Nanobody variants against Treponema pallidum ribosomal protein uS17

The nanobody covers a surface of Treponema pallidum small ribosomal subunit protein uS17 made mostly of beta strands, along with the C-terminal tail. Valines and leucines lie there among charged side chains. All structures and outcomes here come from computed predictions of the interface, with no affinity measured.

The target sequence is: MKRPERRTLVGLVTSDKMHKTVTVRITTKKLHALYKKYVSRSKKYQAHDEENTARAGDVVRIAESRPLSRRKRWRLVEIVERAK

The starting nanobody is: QVQLVESGGGLVQPGGSLRLSCVASGFDDDGVSFAAMGWFRQAPGKEREGLSRIFEVDSGYTSYSDSVKGRFTISRDNAKNTVYLQMNSLKPEDTAVYYCARWYWREGSPEKEFYWGQGTQVTVSS

Numbering runs sequentially along each chain, without an antibody scheme. Target residues are labelled as such; all others belong to the nanobody.

The first variant is R53F in CDR2, where arginine forms a salt bridge with target E81 and a hydrogen bond to the backbone of target R82. It comes out behind the starting design in the prediction. The ring rests against target E81, and E107 gains a salt bridge with target K30, but these probably cannot make up for arginine's polar bonds.

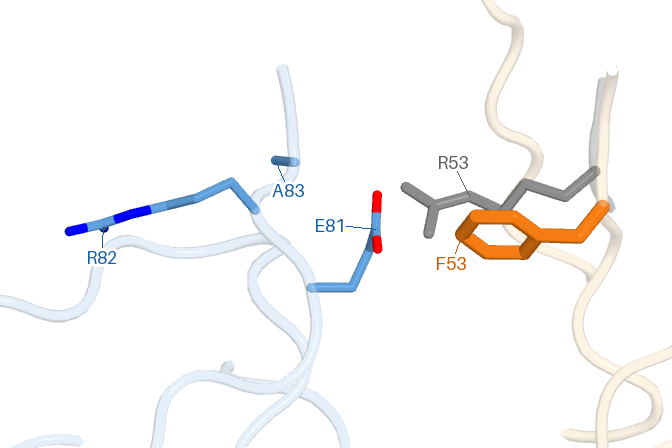
R53F beside target E81, R82 and A83, with the old side chain gray, the new one orange and target residues blue. Each close-up shows one of several predicted models, with close polar atoms joined by dashes; the description keeps to bonds found in a majority of the models.

G31N adds a side chain in CDR1, where glycine makes a backbone-to-backbone hydrogen bond with target K29. The swap is predicted to be tolerated, with no advantage, and is not kept. Asparagine retains that bond and adds one to target K30, which apparently contributes little.

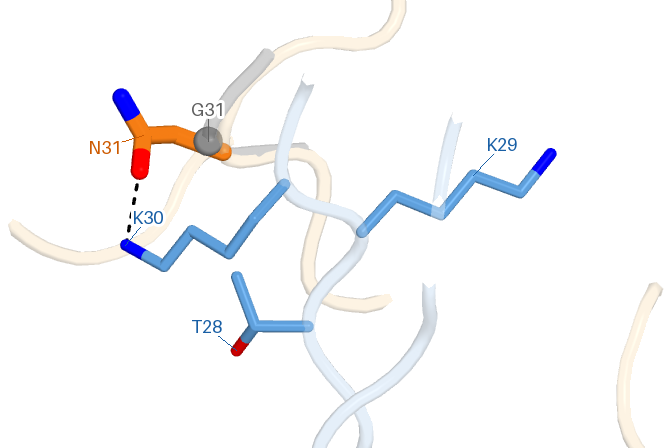
G31N with target T28, K29 and K30.

In CDR3, W103H replaces a tryptophan that hydrogen-bonds to target E81. The prediction puts this variant behind. Histidine finds no lasting partner, and R53 loses its bond to target R82, although F34 and D58 gain contacts. The shorter side chain probably cannot reach the glutamate as the indole does.

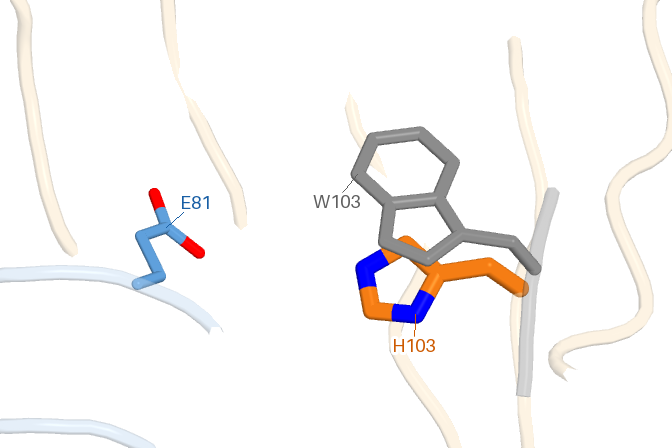
W103H beside target E81.

F55S removes a CDR2 ring that lies against target V59 and E81. The variant comes out about level in the prediction and is set aside. Serine makes no persistent contact, which suggests that the ring's packing is dispensable in this design.

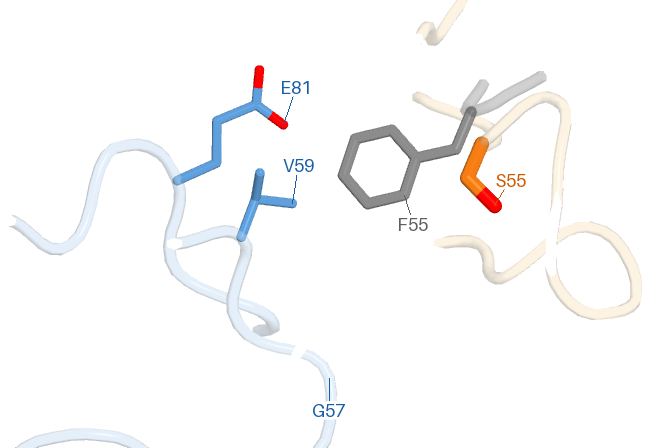
F55S with target G57, V59 and E81.

E56Q neutralizes the CDR2 glutamate paired with target K29. The predicted outcome is essentially unchanged, so the starting design stays. Glutamine has no stable hold on the target, while G108 gains a backbone hydrogen bond with target T8. The salt bridge may be expendable because D29 also pairs with that lysine.

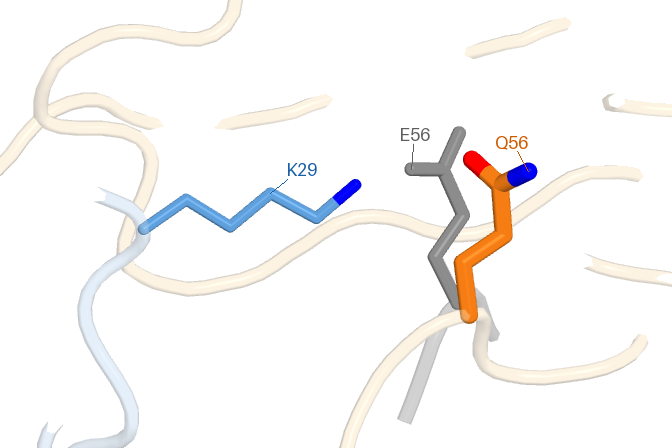
E56Q beside target K29.

Y61I changes a CDR2 tyrosine that rests on target L12 and G57. The swap is predicted to be advantageous, making this the best design so far. Isoleucine still meets target L12. Nearby, V57 now touches target T27, and D58 touches target L12 and pairs with target R25, though R53 loses its bond to target R82. A smaller side chain may let the loop settle more comfortably.

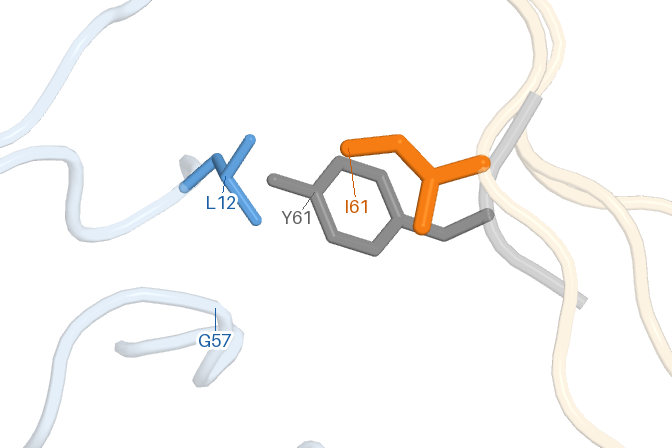
Y61I with target L12 and G57.

With Y61I carried forward, D29I replaces a CDR1 aspartate that lies against target K29 and Y38, forming a salt bridge with the first and a backbone hydrogen bond with the second. This variant comes out behind in the prediction. Isoleucine keeps only the packing against target Y38, and neighbouring D30 and G31 lose their hydrogen bonds to the target. Despite new CDR3 contacts, the aspartate seems to be missed as an anchor for CDR1.

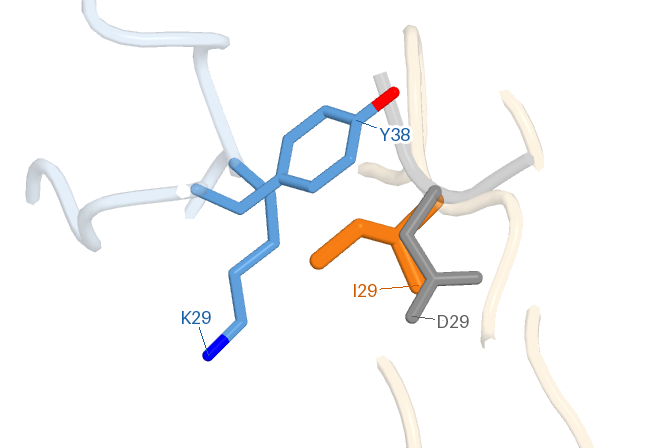
D29I beside target K29 and Y38.

E107V alters a CDR3 glutamate that, in the best design so far, pairs with target R7 and K30 and touches target L9. The swap is predicted to be neutral and is not kept. Valine sits against target L9 and T28, and S33 gains a hydrogen bond to the backbone of target V10, perhaps offsetting the lost salt bridges.

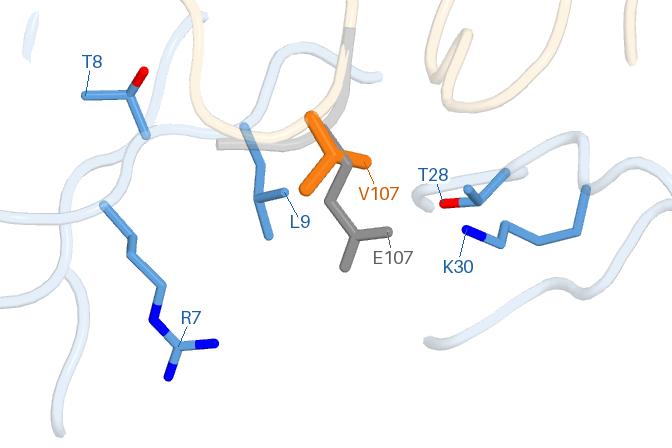
E107V among target R7, T8, L9, T28 and K30.

S33I enlarges a CDR1 serine that only grazes target V10, I26, T27 and T28. It is predicted to be damaging. Isoleucine contacts target V10 and T28, but E107 lets go of target R7 and L9, and G108 of target T8. The added bulk may disturb the placement of CDR3.

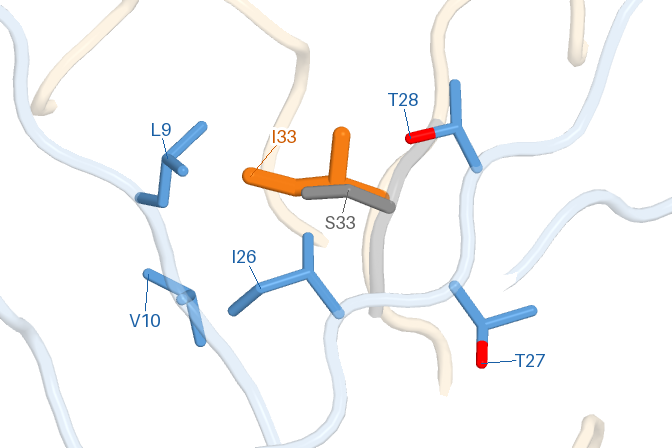
S33I among target L9, V10, I26, T27 and T28.

S33T adds a methyl group to the same loosely engaged serine. This variant comes out ahead in the prediction and becomes the best design so far. Threonine hydrogen-bonds to the backbone of target V10 and fits against target I26 and T28, so the methyl plausibly fills space while orienting the hydroxyl. CDR2 contacts also change: R53 bonds to the backbone of target R82 and A83, and F55 meets target E81, while E56, V57 and D58 give up contacts.

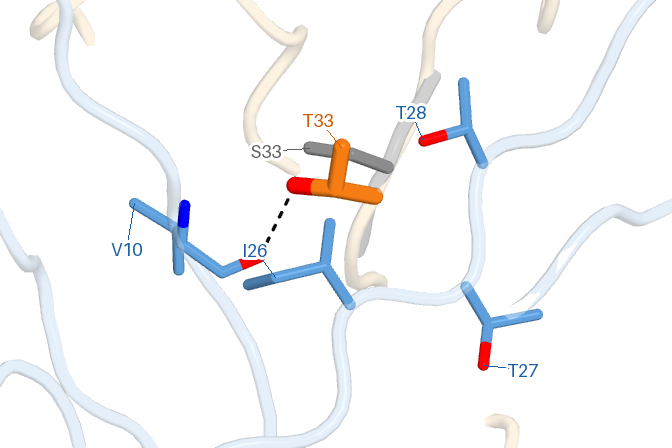
S33T with target V10, I26, T27 and T28.

On the Y61I+S33T background, W105Y replaces the CDR3 tryptophan covering target V10 and V80. Tyrosine is predicted to be tolerated, without a gain, so tryptophan stays. The new ring covers the same valines, suggesting that either aromatic suits this patch.

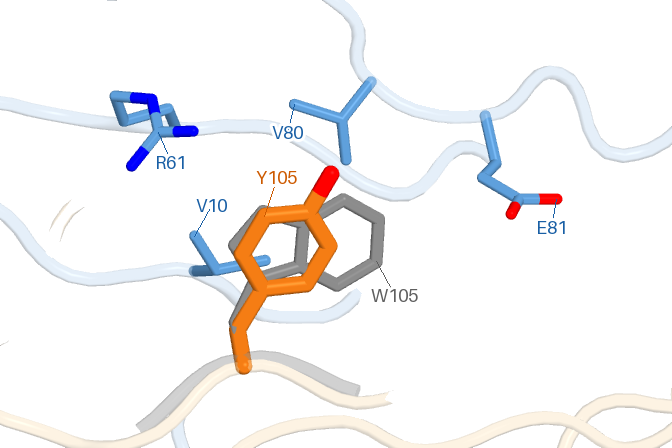
W105Y with target V10, R61, V80 and E81.

W105D puts a short, charged side chain in place of that tryptophan over target V10 and V80. It comes out far behind in the prediction. Aspartate merely brushes target T8 and L9, the nanobody shifts position, and T33 and R53 lose hydrogen bonds to the target backbone. A carboxylate is costly to bury against valines, and the ring probably helps hold the whole arrangement in place.

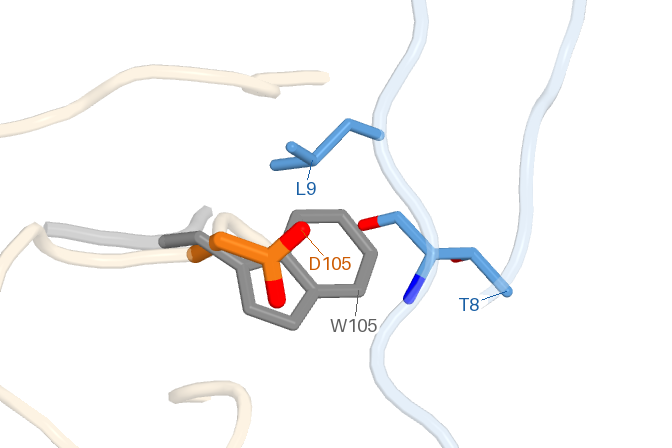
W105D near target T8 and L9, with the old binder laid onto the new pose.

G31T returns to the CDR1 glycine whose backbone bonds to that of target K29. The prediction hardly moves, and glycine is retained. The bond survives, as it does with asparagine, so this position appears to work through its main chain.

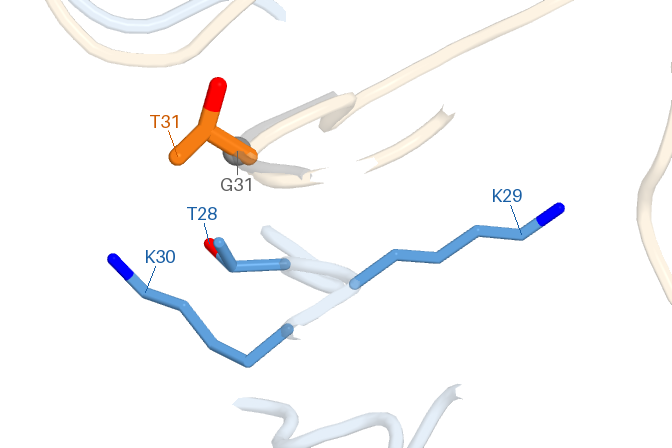
G31T beside target T28, K29 and K30.

T33L replaces the threonine that bonds to target V10 and nestles against target I26 and T28. The variant falls behind in the prediction. Leucine touches target L9, V10 and T28, but its side chain cannot hydrogen-bond. Together with the isoleucine result, this points to a site suited to a small, hydroxyl-bearing residue.

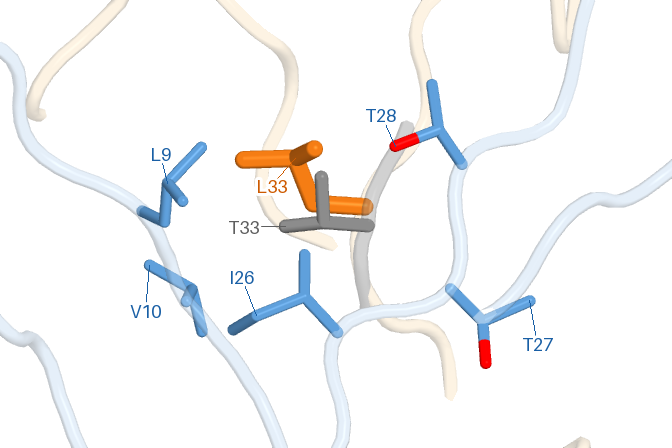
T33L among target L9, V10, I26, T27 and T28.

F34Y adds a hydroxyl to the CDR1 ring resting on target V59. The swap is predicted to be damaging. Tyrosine reaches more widely, to target G11, L12 and V59, while R53 loses its bond to target A83 and E107 its bond to target T28. One possible cost is placing a hydroxyl in nonpolar surroundings without a partner.

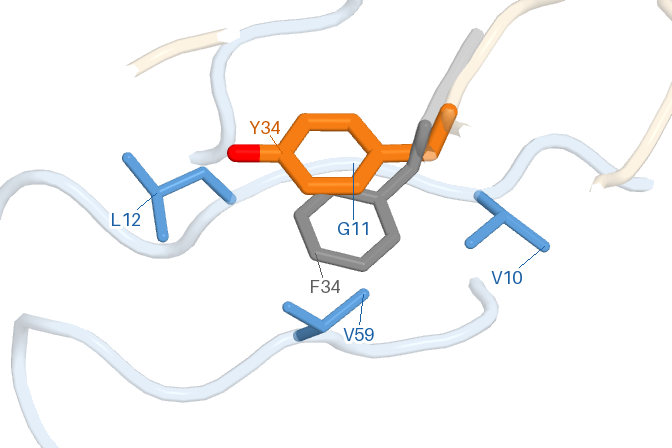
F34Y with target V10, G11, L12 and V59.

F34I trades the same ring on target V59 for a branched aliphatic side chain. The prediction places it far behind. Isoleucine touches target L12 and V59, and E107 loses its bond to target T28, as it also does in the tolerated W105Y and G31T variants. These contacts do not explain so large a drop, though phenylalanine's flat shape may support the loop.

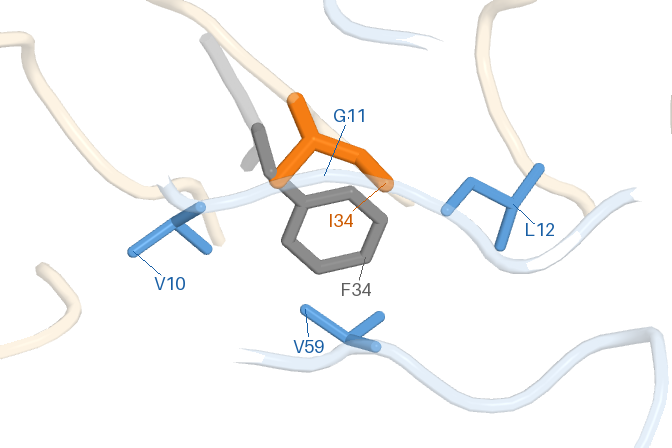
F34I with target V10, G11, L12 and V59.

I61F puts a ring back in CDR2, where isoleucine now lies against target A83. It comes out behind in the prediction. Phenylalanine touches the same alanine, so the contacts offer no clear reason, but isoleucine has now fared better than both aromatics tried here.

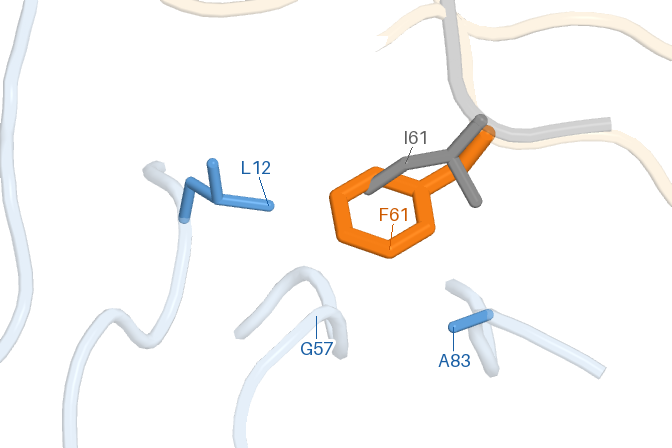
I61F with target L12, G57 and A83.

The best design overall is Y61I+S33T, which comes out far ahead of the start in the prediction, with moderate confidence in its modelled interface. Its sequence is: QVQLVESGGGLVQPGGSLRLSCVASGFDDDGVTFAAMGWFRQAPGKEREGLSRIFEVDSGITSYSDSVKGRFTISRDNAKNTVYLQMNSLKPEDTAVYYCARWYWREGSPEKEFYWGQGTQVTVSS

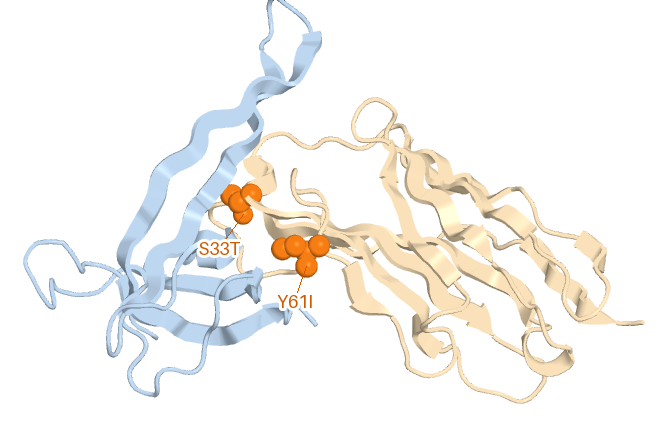
The final complex, with the target pale blue, the nanobody pale orange and the side chains changed by Y61I+S33T as orange spheres.

Against this surface, the predictions favor aromatic cover for the target's valines: phenylalanine at binder position 34 on target V59, and tryptophan or tyrosine at 105 on target V10 and V80. They favor threonine at 33, combining a bond to the target backbone with compact packing, and isoleucine over an aromatic at 61. The polar contacts that appear worth preserving are D29 with target K29 and Y38, and R53 and W103 with target E81. Binder positions 31, 55, 56 and 107 accept the individual swaps tried. The predictions most strongly disfavor aspartate at 105 and isoleucine at 34, and also weigh against tyrosine at 34, larger aliphatic side chains at 33, histidine at 103, and trading the charges at 29 or 53 for hydrophobic contact.